The target is a HEAT repeat domain-containing protein from Cytophagales.

Target sequence: MHTLKDTHHIQNGVKNFPMSKVAELKKQFESNDWKIRLKASDELAAIGTVESLSFLRDQLESEDNWIRNAAVLGLMETRKQQFFKAIVDRISELGFHEEIGTMVYALKNFDCSNELLFICKLYLNGNAEVQMSTSTILAEQKFRVTEDELLSTLQLLNEHELKTEDFKIKYELIKK

Starting minibinder: MKRKEYWIRFKESREAMIENGADREFIKAFEKEYKRIRGGAGSSSEEEFEREMEELFEEYERRFEEWMRR

The two are predicted to dock like this:
Amino acid sequence: MHTLKDTHHIQNGVKNFPMSKVAELKKQFESNDWKIRLKASDELAAIGTVESLSFLRDQLESEDNWIRNAAVLGLMETRKQQFFKAIVDRISELGFHEEIGTMVYALKNFDCSNELLFICKLYLNGNAEVQMSTSTILAEQKFRVTEDELLSTLQLLNEHELKTEDFKIKYELIKK
Amino acid sequence: MKRKEYWIRFKESREAMIENGADREFIKAFEKEYKRIRGGAGSSSEEEFEREMEELFEEYERRFEEWMRR
């Protein structure tokens, strides 16, 4: 049995420096096992440092929808509004032919009050999964809209024979 | 069971929970766990995906049915 002053800390003749917890979690996030990746995303979000959250935000730029999904599932738990624009912009870049359902679902954890027209566009062009998420956002949040944004939204809905009442949309007019 | 069939089962179960006045936090937890499996499962085996989905539905549907009996 070795004592504490034995060579147990110099394995293989070279002293190894342990990876930081964040560095270890970033490696686990790259796992091909989706449960390991998703757990790593949760832990990175919970640590909540600039480094850990910036890593998750950067993963939204991935061309792999499963990577994007794992990242946004972690980021949405933070409820930090600073990530809202990154998620919205990435949804817009990907478009409706891509797998955007999880990223749209994540918007429910954020304040969408300034994005009424965008959310309505998602509903009208999205699949059933996107429609469930966006109809929930429309019914549960209160929107702040300029007159121009409201008129654009009303025109868009009317083109599809819909009204704000069909979604239980609540809004207030603002000036800008 | 195909991903589409799980979506239909989820939608119908969630609608039943809402219509019968189940607790809002219970329904939110159900949806959250469903979305994590549906959105998080990558190209891993379909058997693992199906196992996770069946465990989810068994858990939440059983608890909902028990709640309904009270």

Every structure and effect described here comes from a computational prediction of the interface, not from measurement.

## Round 1: W7→F, K11→R, R38→S

Together, W7→F, K11→R and R38→S are predicted to be tolerated, with little net change. In the binder's first helix, F7 rests against target A128, E129 and M132 as the tryptophan did, and R11 keeps the lysine's contact with M132. In the second helix, the short, neutral S38 gives up the salt bridge to target E129 and only grazes target W66. Binder E31 also loses its bridge to target K108. The contacts do not explain why these losses cost so little. The starting sequence remains the working design.

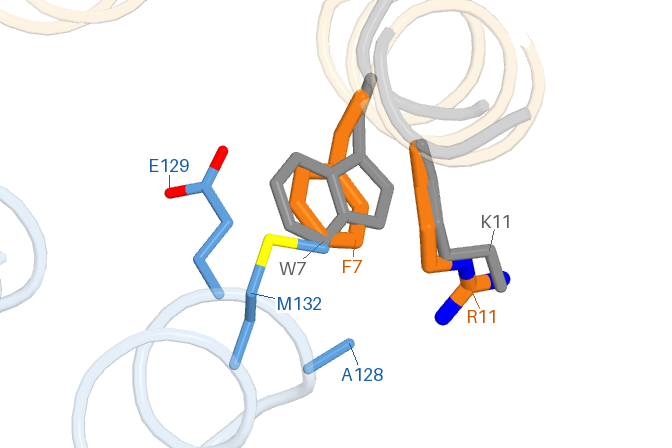
W7→F and K11→R beside target A128, E129 and M132, with old side chains gray, new ones orange and target residues blue. Here and below, any dashes link polar atoms that lie close in one sampled model; a bond that most other predictions lack is treated as absent in the text.

## Round 2: K28→D

K28→D is expected to help. Neither side chain at this second-helix position makes a lasting contact with the target, so the effect is probably indirect. Binder R24 gains a salt bridge to target E140, while binder E31 loses its bridge to target K108. Reversing a charge may alter how neighboring side chains settle along the helix. D28 enters the working design.

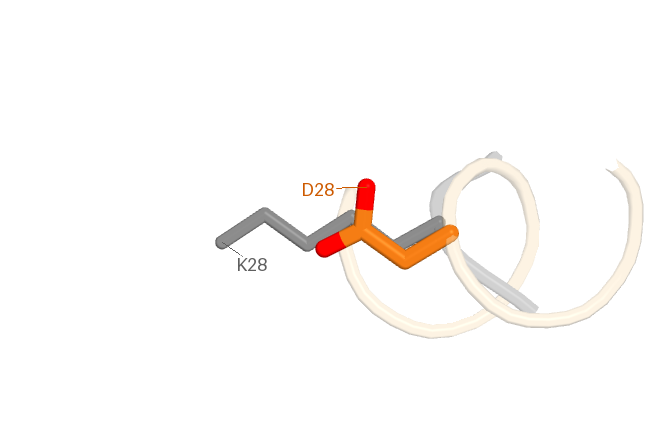
K28→D, with no target residue near enough to be drawn.

## Round 3: W7→F

On its own, W7→F is predicted to be very damaging. The smaller ring still meets target A128, E129 and M132, but binder R36 loses its packing against target L73. That distant change might reflect a shift in how the binder sits, though it hardly explains so large a penalty. A substitution tolerated in company in round 1 thus fares differently alone and on a new background. The working design keeps W7.

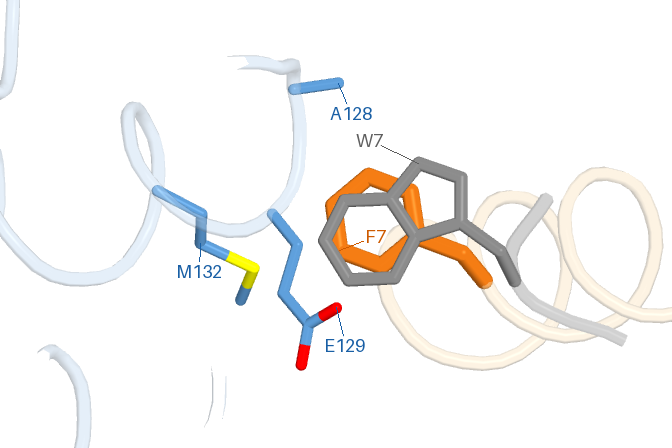
W7→F next to target A128, E129 and M132.

## Round 4: R14→K, K32→S, E52→Q

With R14→K, K32→S and E52→Q, the binder is predicted to bind much worse. The variant cannot be placed reliably on the target, so only the old contacts can guide us. Binder R14 lies against target M132, binder K32 pairs with target E77, and binder E52, in the third helix, touches target W34 and pairs with target K35. Serine and glutamine cannot form those salt bridges, a plausible cause, but no single substitution can be blamed. None is kept.

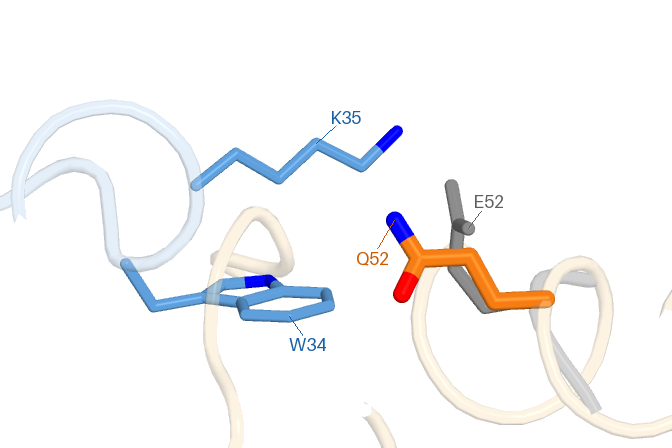
E52→Q near target W34 and K35, with the variant laid onto the earlier design's pose.

## Round 5: R36→H, E52→K

R36→H with E52→K is expected to hurt badly, and the binder's position again becomes uncertain. In the working design, R36 lays its long side chain against target L38 and L73 and ends in a salt bridge to target D42. Histidine is shorter and mostly uncharged, while a lysine at binder position 52 would bring positive charge toward target K35. Either could account for the result, and both are dropped.

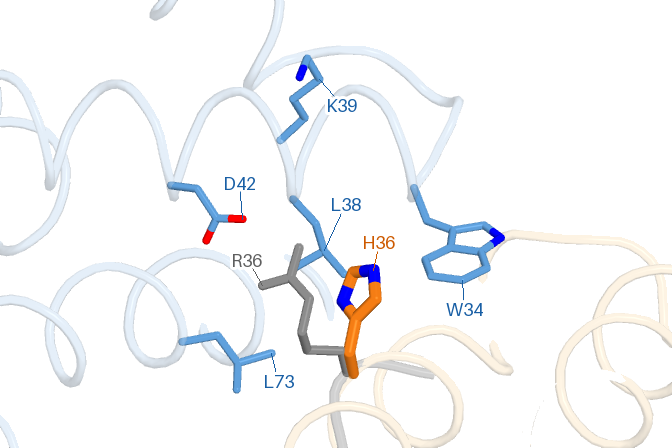
R36→H among target W34, L38, K39, D42 and L73, with the variant superimposed on the earlier design's pose.

## Round 6: K35→F, R38→K

The pair K35→F and R38→K is predicted to be tolerated, leaving the design about level. The binder's K35 lies against target Y105 and pairs with target E129. Phenylalanine gives up the charge but spreads its ring across Y105, E129 and M132. Binder K38 retains the bridge to E129 and adds one to target E99.

Elsewhere, binder E31 regains its bridge to target K108 but leaves Y105, and binder K11 leaves M132. Gains and losses may simply cancel. The working design is unchanged.

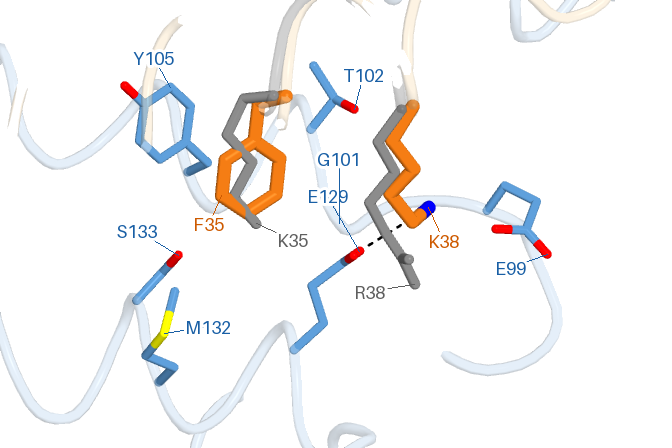
K35→F and R38→K with target E99, G101, T102, Y105, E129, M132 and S133.

## Round 7: W7→F, S44→M

Combining W7→F with S44→M is predicted to be advantageous. F7 covers the same target patch as the tryptophan. In the loop after the binder's second helix, S44 only brushes target W34, whereas methionine offers a long, nonpolar side chain that settles against the ring.

The surroundings rearrange too. Binder R36 gains a backbone hydrogen bond to target W34, binder R38 reaches target E99, and binder A41 moves from W34 to target W66. Binder E48 and E52 lose contact with W34. Because W7→F alone is predicted to hurt this same working design, M44 appears to make the difference, at least alongside F7. Both are carried forward.

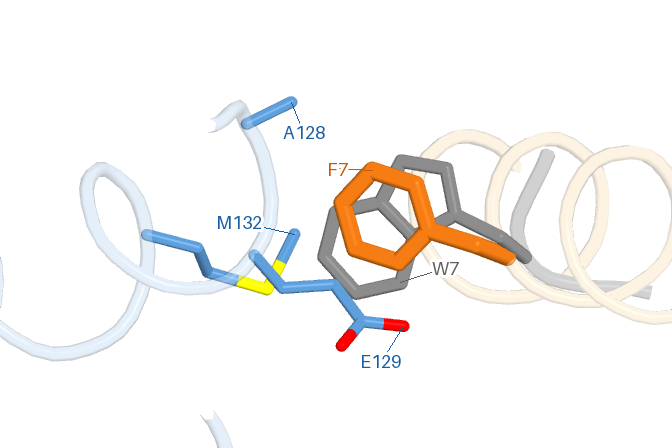
W7→F against target A128, E129 and M132.

## Round 8: G40→S

G40→S is predicted to bind far worse. At the end of the binder's second helix, glycine makes only glancing contact with target W34 and W66, while serine sits against W34. Binder K35 gains packing on target E129 and binder E52 returns to W34, but binder R36 loses its backbone hydrogen bond and binder R38 its bridge to target E99. In this setting, even a small side chain may nudge the helix out of place. G40 stays.

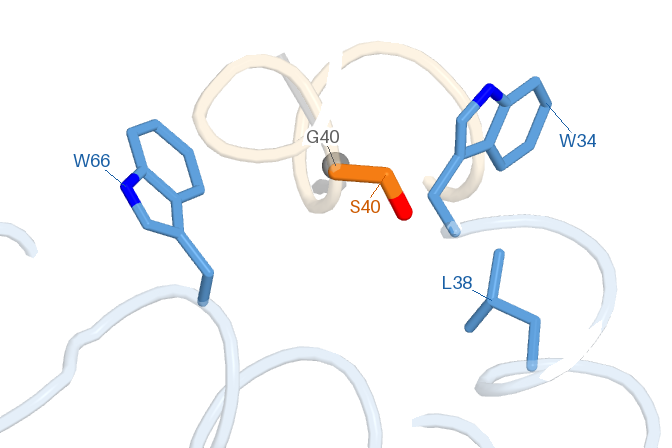
G40→S beside target W34, L38 and W66.

## Round 9: R3→H, F7→A, E31→D

The set R3→H, F7→A and E31→D is predicted to be severely damaging, and no dependable binding geometry emerges. In the working design, R3 leans on target W66 and pairs with target E99, F7 covers the patch around target M132, and E31 lies against target Y105. Each replacement has less reach, so several supports may vanish at once. Their separate effects are unknown, and all are discarded.

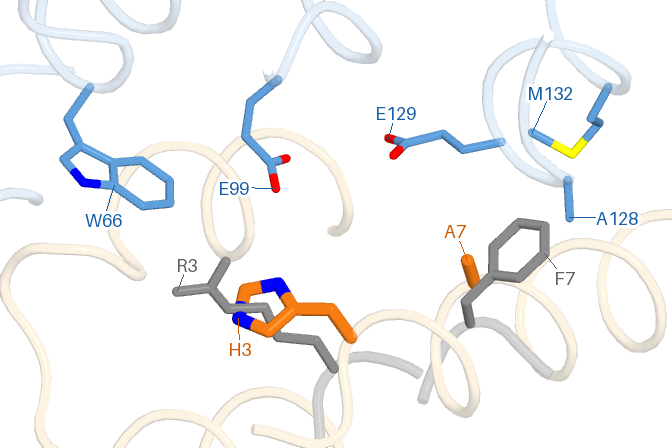
F7→A and R3→H with target W66, E99, A128, E129 and M132.

## Round 10: E31→K

E31→K alone is expected to hurt greatly, leaving the binder without a well-defined position. The glutamate rests on target Y105 near target K108, with which it pairs in some earlier models. That bridge is absent from the working design, but a lysine here could still be repelled by K108. E31 is retained.

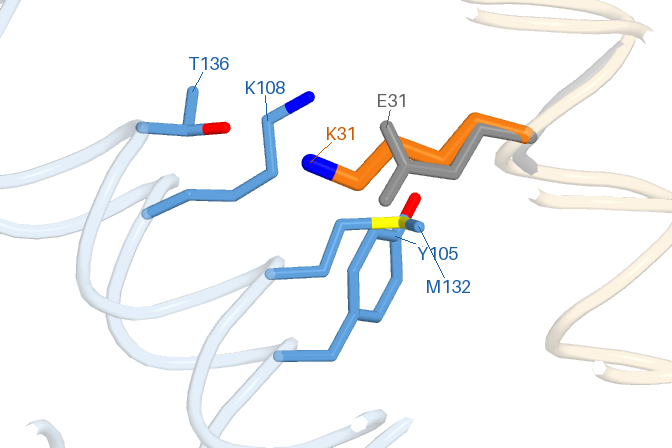
E31→K near target Y105, K108, M132 and T136, with the variant placed on the earlier design's pose.

## Round 11: E31→Q

E31→Q is also predicted to be very damaging. Glutamine has nearly the shape of glutamate and still lies against target Y105, yet binder R38 loses its bridge to target E99. Since the main chemical difference is charge, the comparison suggests that position 31 needs to be negative, and that packing alone is insufficient. The working design keeps its glutamate.

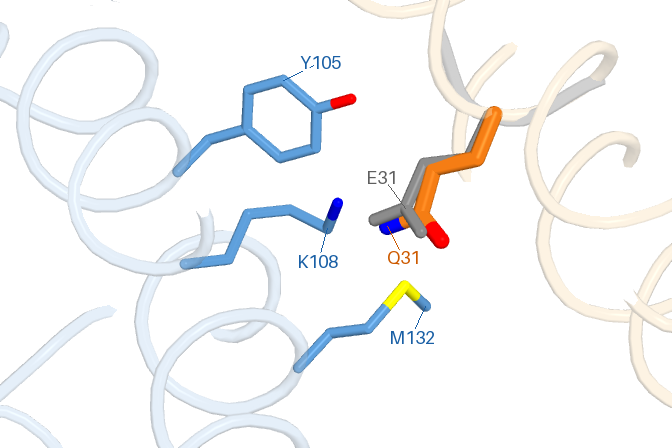
E31→Q with target Y105, K108 and M132.

## Round 12: E52→R

With E52→R, predicted binding is much worse. The glutamate's salt bridge to target K35 disappears, and the arginine finds no stable partner. A new bridge from binder D28 to target K108 does not compensate. Here position 52 changes alone, supporting the inference that lost negative charge also contributes in rounds 4 and 5. E52 stays.

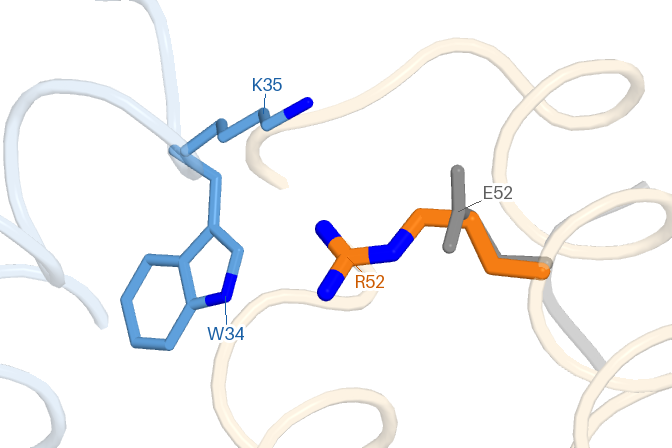
E52→R beside target W34 and K35.

## Round 13: F7→N, E15→D

F7→N together with E15→D is expected to hurt substantially. The small, polar N7 touches target E129 but no longer A128 or M132, and binder R38 loses its bridge to target E99. Position 15 has no lasting target contact before or after. Lost nonpolar packing is the likelier cause, although aspartate could also weaken the first helix. Neither substitution is kept.

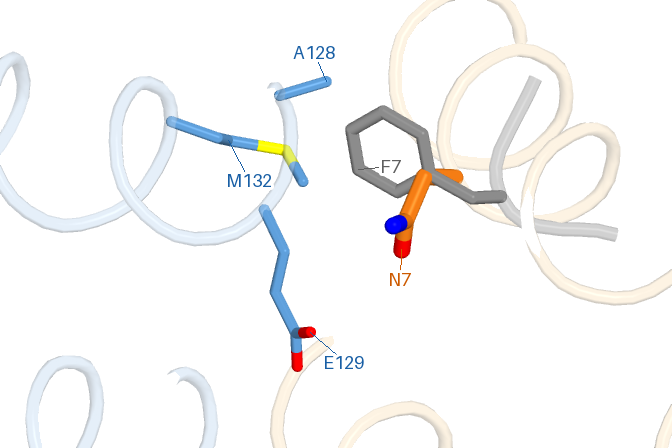
F7→N near target A128, E129 and M132.

## Round 14: E31→L, M44→L

Making E31→L and M44→L is predicted to be highly damaging, and the variant's placement is too uncertain to interpret. Leucine removes the negative charge beside target Y105, consistent with the other poor results at binder position 31. At position 44, its branched shape may fit target W34 less well than flexible methionine, but this round cannot establish that. The working design stands.

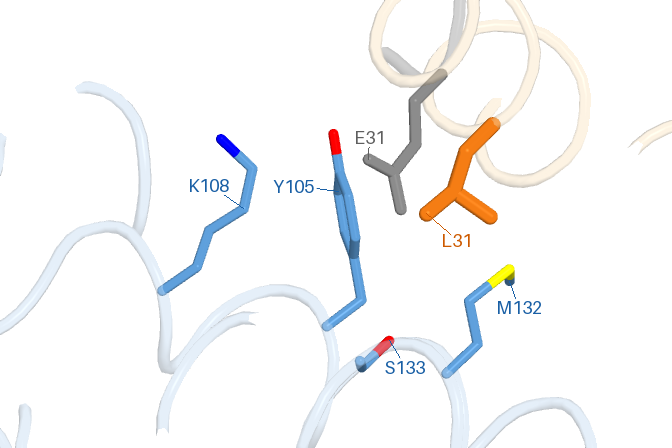
E31→L with target Y105, K108, M132 and S133.

## Round 15: F7→L

F7→L is predicted to bind worse, though the drop is smaller than in rounds 9 and 13. Leucine holds on to target A128 and E129 but loses M132, and the bridge from binder R38 to target E99 goes as well. Nonpolar character alone seems insufficient, as only the aromatic rings tried here span the whole patch. F7 remains.

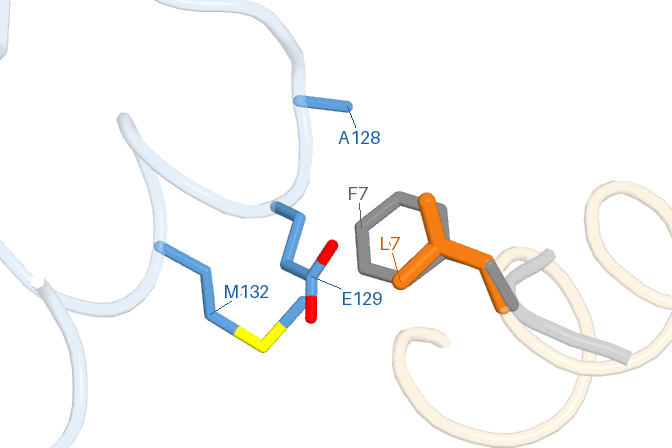
F7→L against target A128, E129 and M132.

## Round 16: R24→K, K35→F, G40→S

R24→K, K35→F and G40→S together are predicted to be advantageous. K24 preserves the salt bridge to target E140. The binder's K35 now touches just target Y105, so replacing it sacrifices no salt bridge, and F35 extends over target T102, Y105, E129 and M132. S40 settles against target W34, and binder E48 and E52 regain contact with that ring. Binder R36 loses its backbone hydrogen bond to W34, and binder S43 its packing there.

The broader reach of F35 is an appealing explanation, but it is never tested alone, and G40→S by itself is predicted to hurt. The credit belongs to the combination, which is carried forward.

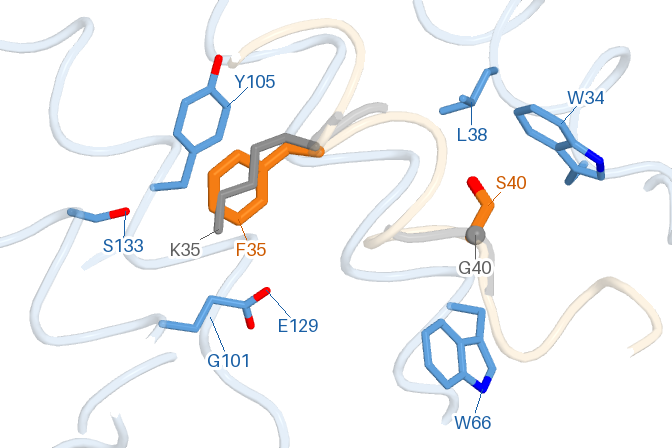
K35→F and G40→S among target W34, L38, W66, G101, Y105, E129 and S133.

## What the predictions favor

The best design overall carries W7→F, R24→K, K28→D, K35→F, G40→S and S44→M. It has a confidently modelled interface and is predicted to bind far better than the start.

Final sequence: MKRKEYFIRFKESREAMIENGADKEFIDAFEKEYFRIRGSAGSMSEEEFEREMEELFEEYERRFEEWMRR

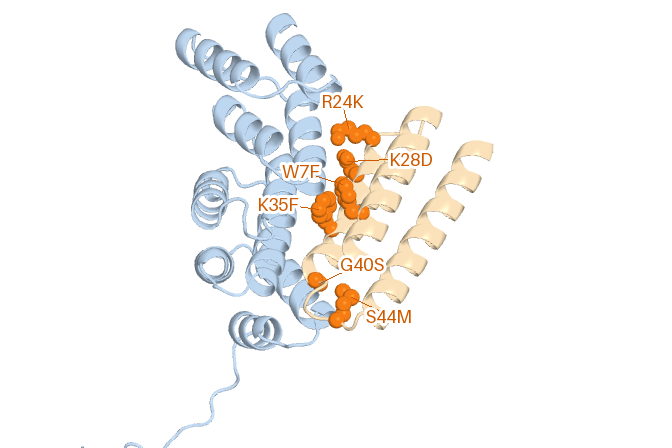
The whole final complex, with the target pale blue, the binder pale orange and side chains that differ from the start as orange spheres.

The predictions favor covering two areas of this target. Around target Y105, A128, E129 and M132, they favor an aromatic ring at binder position 7 and accommodate another at 35, with binder F10 and K11 also against M132. At target W34, they favor methionine at binder position 44, accompanied in the best design by S40, E48 and E52.

Matched charges surround this packing. The clearest preferences are for glutamate at binder position 31, by target Y105 and K108, and at 52, opposite target K35. Aspartate at 28 is also favored, apparently indirectly. On the positive side, binder R3 pairs with target E99, K24 with E140, K32 with E77, R36 with D42, and R38 with E99 and E129, although none is tested alone.

The changes to avoid are smaller, nonaromatic side chains at binder position 7 and neutral or positive ones at 31 and 52. Loss of the bridge from binder R38 to target E99 repeatedly accompanies worse predictions, making it a useful warning sign. Finally, F7 and S40 are each disfavored when introduced alone, so the predictions support them only in combination with other substitutions.